Recognition of a FeoA family protein by a helical minibinder

The target, a FeoA family protein from Methanococcales: MESILSKNPGSYTVLEVNGGVCRKFYELGIIPGCKITLLNKSRGPLLVRIGNCKIAIGRGMADKIMVK

The starting binder, 85 residues long: SRLRALRALARAAVEALRAGRPSFESVARELRRKAREAGFSERDAERNVRLLEKNFADFLEVYREYGGEAARSYLEMLFIMNEDD

The predicted pose of the binder on its target:
């Protein structure tokens, strides 16, 4: 099972969110079963789309979001 | 709600960045001011200022590459995920 941090740009389905902060991810709409699109991957933050929202997430947080 | 307050802090940081020279000190000053206005404890306000300091280069990169809304979302996420006190 790989995190979105290890992926190339593309669309994925969230499988699980690791760590003790999963409730905080859920409040932001990052929940199992949701579609997440990796738009761009720089040296630092990742730019993702969830629904109609573009958000930038740090690599530490991206590594907690498992996708397929 | 708490989420709404954290979003307002992140927005204040982006507005401060846009209004002047992009320096940690000027953005931190506005973040502290907004945190006081929104009723954050001193501990919580300083935690978020410290998070901004550690991540300022990435915050600037997001702002420059992806715009103000992406930068706001970056800081909002950062603040939310570190609310463990």
């Amino acid at each position: 099972m790989e995190s979105i941090l290890s992926k190339n740009p593309g669309s994925y389905t969230v499988l699980e969110v690791n760590g003790g902060v999963c409730r905080k991810f859920y409040e932001l709409g990052i929940i199992p079963g949701c579609k997440i699109t990796l738009l761009n991957k720089s040296r630092g933050p990742l730019l993702v789309r969830i629904g109609n929202c573009k958000i930038a997430i740090g690599r530490g947080m991206a590594d907690k979001i498992m996708v397929k | 709600s708490r989420l709404r307050a954290l979003r307002a802090l992140a927005r204040a940081a982006v507005e401060a960045l846009r209004a002047g020279r992009p320096s940690f000190e000027s953005v931190a000053r506005e973040l502290r001011r907004k945190a006081r206005e929104a009723g954050f404890s001193e501990r919580d306000a300083e935690r978020n200022v410290r998070l901004l300091e550690k991540n300022f280069a990435d915050f600037l990169e997001v702002y420059r590459e992806y715009g103000g809304e992406a930068a706001r979302s970056y800081l909002e996420m950062l603040f939310i995920m570190n609310e463990d006190d």

The target's site spans helices, strands and loops. Its nonpolar surface includes F25, L28, P45, I55, A56, I57 and M61, while N40, S42, R23, K24 and E27 offer polar or charged groups. The binder lays its third helix over the region around target P45, and its fourth across target I55 and A56 toward K24.

All structures and effects on binding described here are computed, not measured. Each step edits the baseline, the best design so far, which at first is the starting binder.

Step 1. Binder edits D58→L and Y66→L have a strongly unfavorable predicted effect on binding. In the baseline, D58 rests against target P45, while Y66 hydrogen-bonds to target N40 and lies against N40 and L47. Leucine offers no polar group at either position, but the variant cannot be placed reliably, so the cause is uncertain. Neither edit is kept.

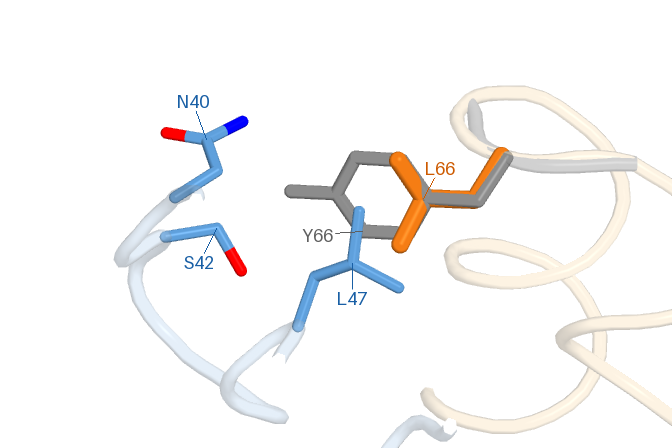
Binder Y66→L laid onto the earlier design's pose, with the old side chain gray, the new one orange, and target N40, S42 and L47 blue. Throughout, dashed lines are the polar contacts of just the one model drawn; the text follows the consensus of the predictions, so the two can differ.

Step 2. With Y66→H and M77→Y, the binder is predicted to hold more loosely than the baseline, which stands. Binder M77 nestles among target L28, I55, I57 and M61, where a rigid phenol ring may fit poorly. No dependable pose emerges to separate that possibility from the effect of a smaller ring at 66.

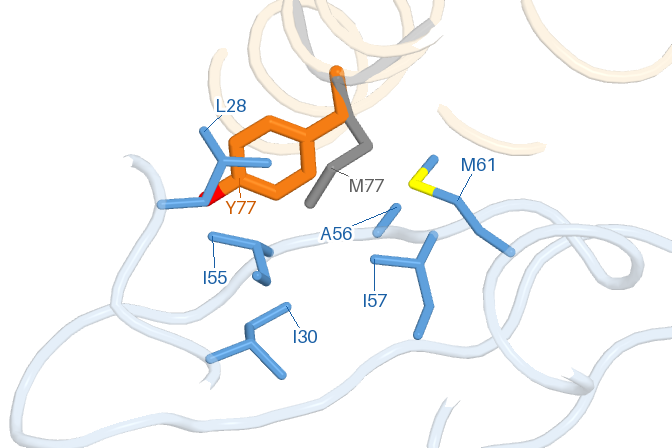
Binder M77→Y among target L28, I55, I57 and M61.

Step 3. Per the model, L78→M with E83→N probably lowers affinity, and both are dropped. Binder L78 has no steady contact with the target, and E83 bonds to target K24 through its backbone, as asparagine also could. These contacts do not explain the loss, and the new geometry is unresolved.

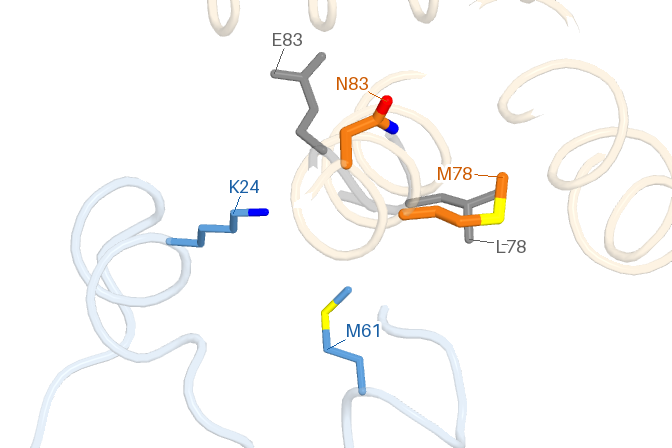
Binder E83→N and L78→M with target K24 and M61.

Step 4. For D58→N with M81→E, the predicted call is reduced binding, so the baseline holds. Binder M81 lies against target V21, K24, F25 and M61. A carboxylate would plausibly pay to shed water on this largely nonpolar patch, though the variant's placement is uncertain and the edit beside target P45 may contribute.

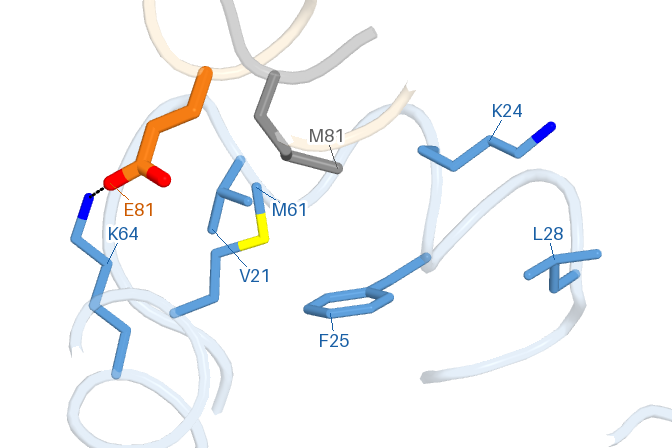
Binder M81→E near target V21, K24, F25 and M61.

Step 5. The computed verdict on D58→L with I80→M is weaker binding. Binder I80 touches target L28 and makes a backbone hydrogen bond to target K24. Methionine keeps the nonpolar character but is more flexible, while leucine removes the charge beside target P45. Without a trustworthy pose neither can be singled out, and both are discarded.

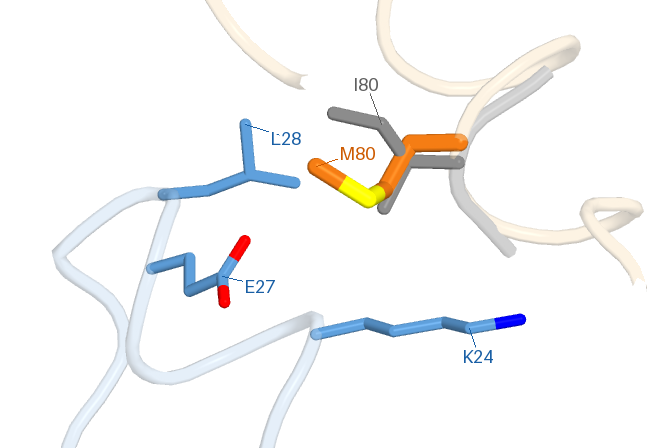
Binder I80→M beside target K24, E27 and L28.

Step 6. The pair L3→Q and N82→Y is predicted to be unfavorable for binding and is set aside. Binder L3, in the first helix, makes no lasting target contact, and N82, in the fourth, only grazes target K24. Such marginal contacts offer no explanation, and the variant has no clear binding arrangement.

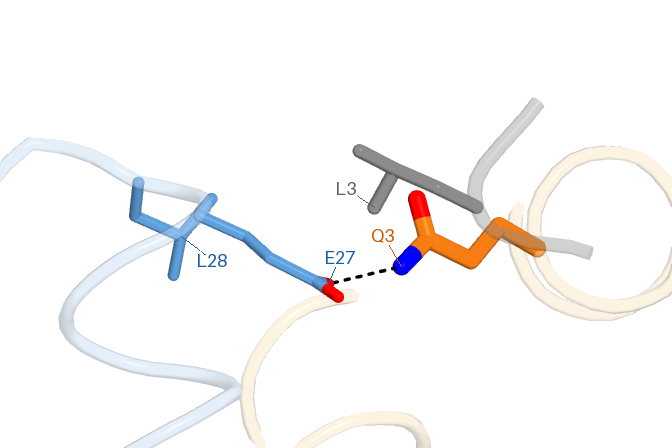
Binder L3→Q near target E27 and L28.

Step 7. With Y66→Q and S73→D, the modelled complex is far looser than the baseline, and neither edit survives. Binder S73 sits against target I55 and hydrogen-bonds to the backbone of target A56. Aspartate would bring charge to that strand and remove a hydroxyl donor, while glutamine gives up the ring beside target L47. The new pose is too uncertain to confirm either cost.

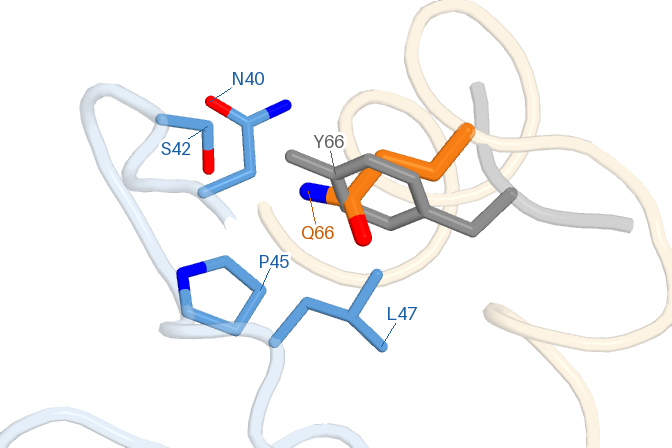
Binder Y66→Q with target N40, S42, P45 and L47.

Step 8. According to the model, S73→I with M81→Y probably lowers affinity sharply. Isoleucine cannot reproduce serine's bond to the target A56 backbone, and tyrosine puts a broad ring where methionine adapts to target F25 and M61. Both changes could disturb the fit, although no reliable complex is found. The baseline is unchanged.

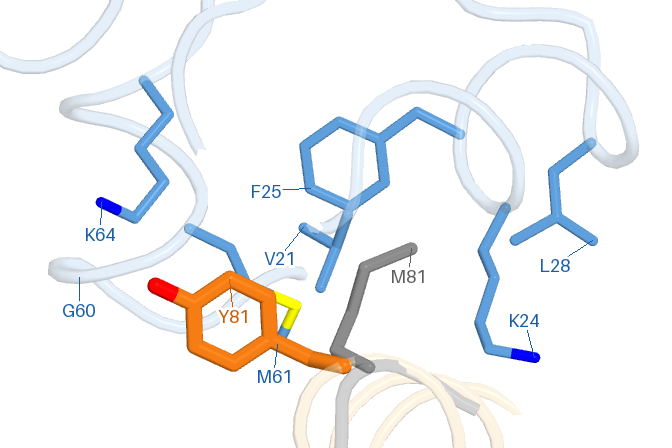
Binder M81→Y among target V21, K24, F25, L28 and M61.

Step 9. For V62→M with I80→E, the prediction is greatly reduced binding, and the pair is rejected. Binder V62 fits against target P45 and A56, where a longer chain may be crowded. Glutamate at 80 would set a charge beside nonpolar target L28. Both readings rest on the old contacts, since the variant's position is unsettled.

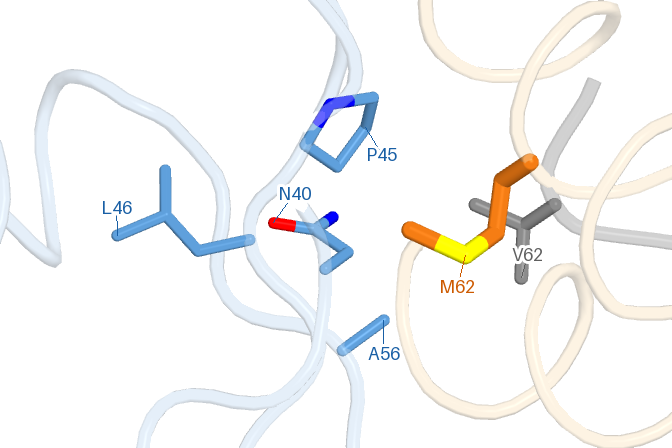
Binder V62→M near target N40, P45, L46 and A56.

Step 10. The verdict on V62→Y with M77→Y is a large loss of predicted binding. Aromatic bulk arrives at two nonpolar contacts, one facing target P45 and A56, the other target L28, I55, I57 and M61. Overfilling is a reasonable inference, though there is no credible pose to show it. Neither tyrosine is retained.

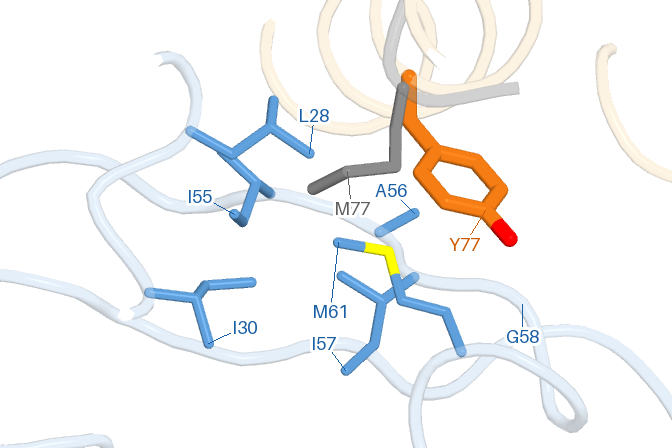
Binder M77→Y with target L28, I55, A56, I57 and M61.

Step 11. Edits Y66→R and E76→D have a strongly unfavorable computed effect and are not adopted. Arginine replaces the ring lying on target N40 and L47 with a flexible cation, which nearby target K54 might repel. Binder E76 has no steady target contact, but aspartate may weaken its helix. The new contacts cannot be assigned with confidence.

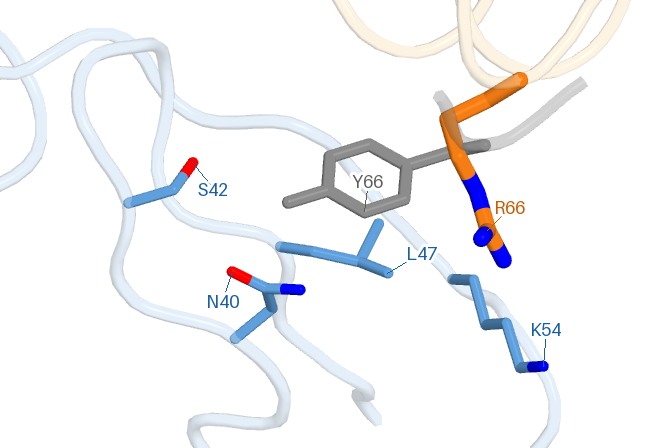
Binder Y66→R near target N40, S42, L47 and K54.

Step 12. With E53→R and M77→V, the binder is predicted to hold far more tightly than the baseline. Binder V77 still meets target L28 and M61, without methionine's contacts to I55 and I57. Position 53, in the third helix, has no steady target contact before or after. Elsewhere, binder D85 gains a salt bridge to target R23, and binder I80 leaves target L28. The compact valine may let the helix settle differently, but an indirect effect of R53 is also possible. Both edits enter the baseline.

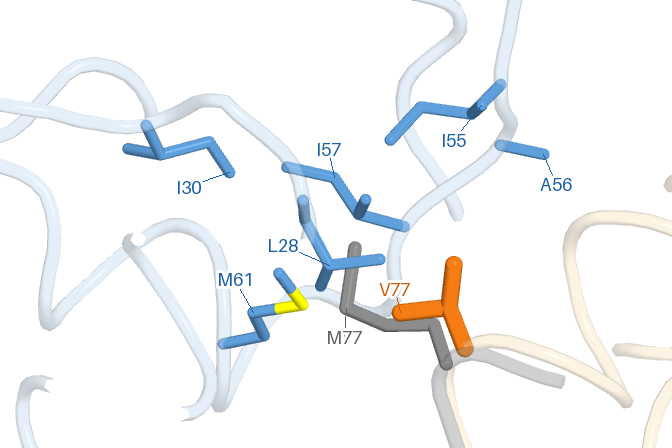
Binder M77→V among target L28, I55, I57 and M61.

Step 13. Per the model, A16→M with E83→S probably lowers affinity. Binder position 16, in the first helix, remains without a regular target partner, and S83 preserves the backbone bond to target K24. The salt bridge from binder D85 to target R23 disappears, which may account for the decline. Both edits are dropped.

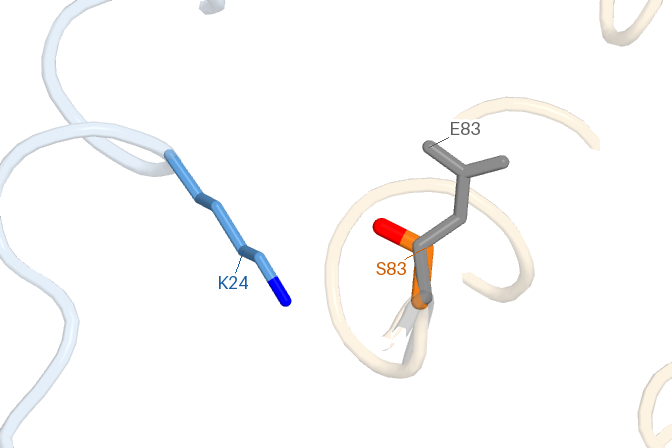
Binder E83→S beside target K24.

Step 14. For L3→T with M81→V, the predicted call is reduced binding. Binder T3 hydrogen-bonds to target E27, which leucine only brushes. Binder V81 keeps target F25 and M61 but trades K24 for V21, and the bridge from binder D85 to target R23 is lost. The losses appear to outweigh the new bond, and the baseline stays.

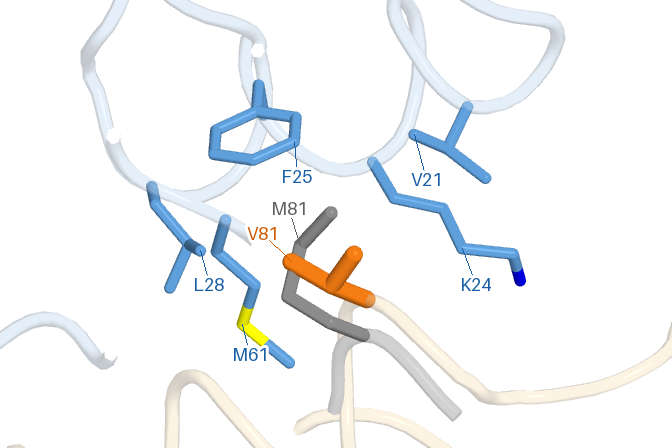
Binder M81→V with target V21, K24, F25 and M61.

Step 15. The computed verdict on D58→E with E61→Q is much weaker binding. Binder E58 still rests on target P45, but Q61 gives up glutamate's hydrogen bond to target S42 and merely skims that loop. Binder E65 bonds to S42 instead, while binder Y66 gains a bond to the P45 backbone and binder Y74 loses contact with P45. These conservative edits seem to rearrange the grip on the loop unfavorably, and neither is kept.

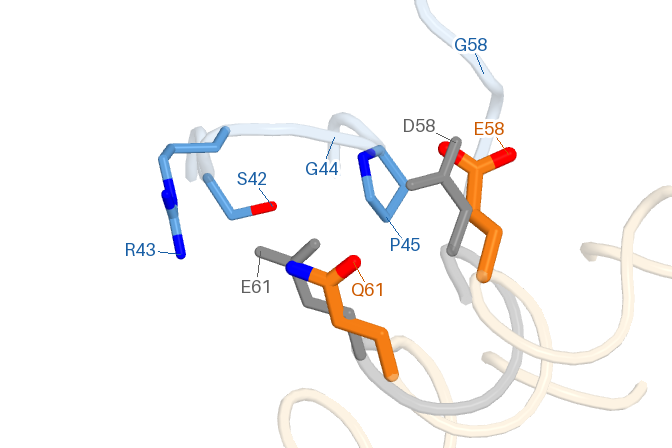
Binder E61→Q and D58→E with target S42, R43, G44 and P45.

Step 16. The pair Y66→I and S73→M is predicted to be highly unfavorable and is discarded. In the present baseline, binder Y66 lies on target N40 and L47 and bonds to the backbone of S42. Isoleucine lacks its hydroxyl, and methionine replaces the small serine bonded to target A56. Crowding at 73 would agree with steps 7 and 8, but the pose is indeterminate.

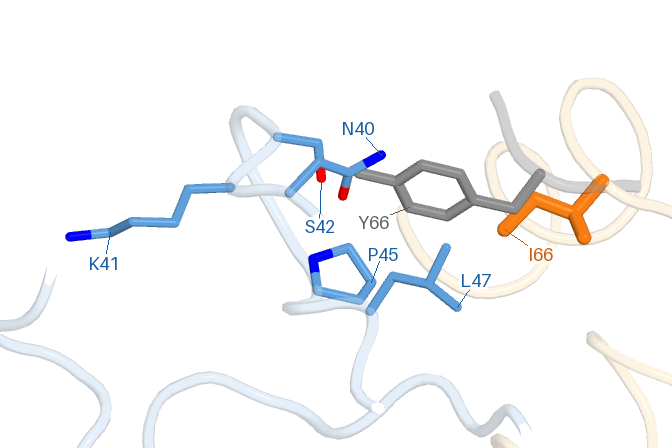
Binder Y66→I near target N40, S42, P45 and L47.

Step 17. With Y74→L and E83→R, binding is expected to be looser than in the baseline, which is retained. Binder L74 keeps tyrosine's contacts with target P45, A56 and I57. Binder R83 keeps the backbone bond to target K24, leans against it and gains a salt bridge to target E27, but brings positive charge close to target R23 and K24. Repulsion, or the smaller surface of leucine, may outweigh the gain.

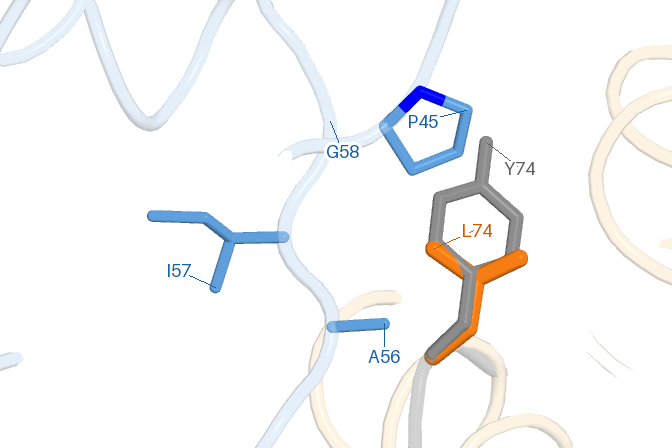
Binder Y74→L against target P45, A56, I57 and G58.

Step 18. In the model, Y74→I with D85→W probably lowers affinity greatly, so both are rejected. Tryptophan cannot form the terminal aspartate's side-chain salt bridge to target R23, and isoleucine may cover target P45, A56 and I57 less well than a ring. The variant finds no convincing placement, leaving each edit's share unknown.

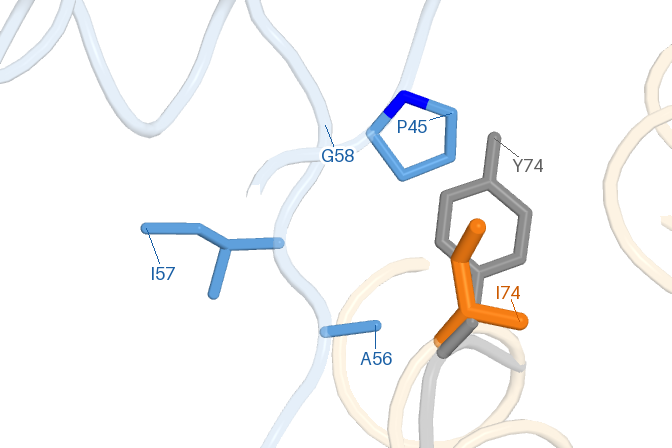
Binder Y74→I with target P45, A56, I57 and G58.

Step 19. For L3→H with Y66→S, the predicted call is enhanced binding. Binder H3 both hydrogen-bonds to target E27 and rests against it, where leucine hardly reaches. Binder S66 loses the bond to the target S42 backbone and only grazes target N40 and L47, so the ring is dispensable in this setting. The histidine contact may supply the gain, although neither edit is tested alone. Both are carried forward.

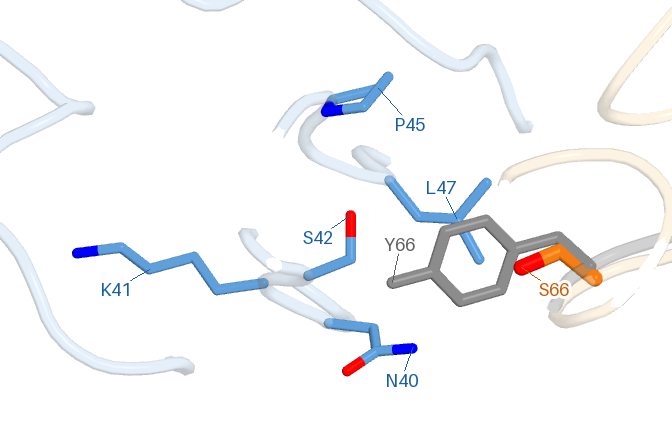
Binder Y66→S near target N40, S42, P45 and L47.

The best design overall combines L3→H, E53→R, Y66→S and M77→V. It has a confidently modelled interface and is predicted to bind far better than the starting binder.

Its sequence: SRHRALRALARAAVEALRAGRPSFESVARELRRKAREAGFSERDAERNVRLLRKNFADFLEVYRESGGEAARSYLEVLFIMNEDD

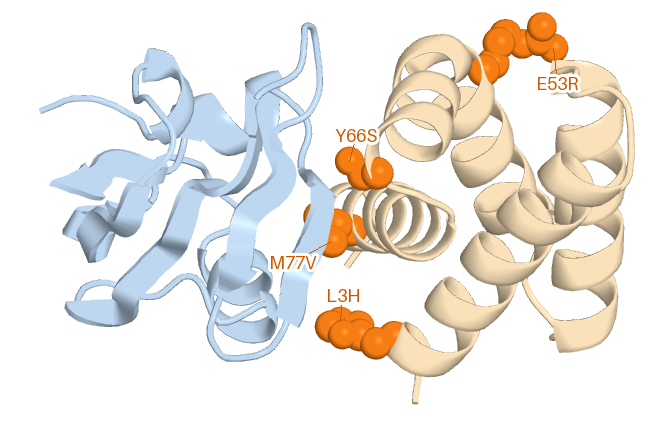
The whole final complex, with the target pale blue, the binder pale orange, and side chains that differ from the start as orange spheres.

The predictions favor a nonpolar core of well-matched size. In the final complex, binder V62 and Y74 cover target P45 and A56, with Y74 also reaching I57. Compact binder V77 meets target L28, I55 and M61, and flexible binder M81 spreads over target K24, F25, L28 and M61. Among these sits binder S73, small and polar, bonded to the target A56 backbone.

At the rim, the predictions favor complementary polar groups: binder E61 for the target loop at S42 and R43, binder D58 beside target P45, an acid at binder 85 for target R23, and histidine at binder 3 for target E27. Binder I80 and E83 hold target K24 through their backbones, and binder position 66 can be as small as serine, at least alongside H3.

The designs predicted to fare worse suggest avoiding larger side chains at binder 62 and 73, tyrosine at 77 or 81, acids at 80 or 81, loss of the ring at 74, and positive charge near target R23 and K24. Because every edit comes paired with another, each of these preferences remains an inference.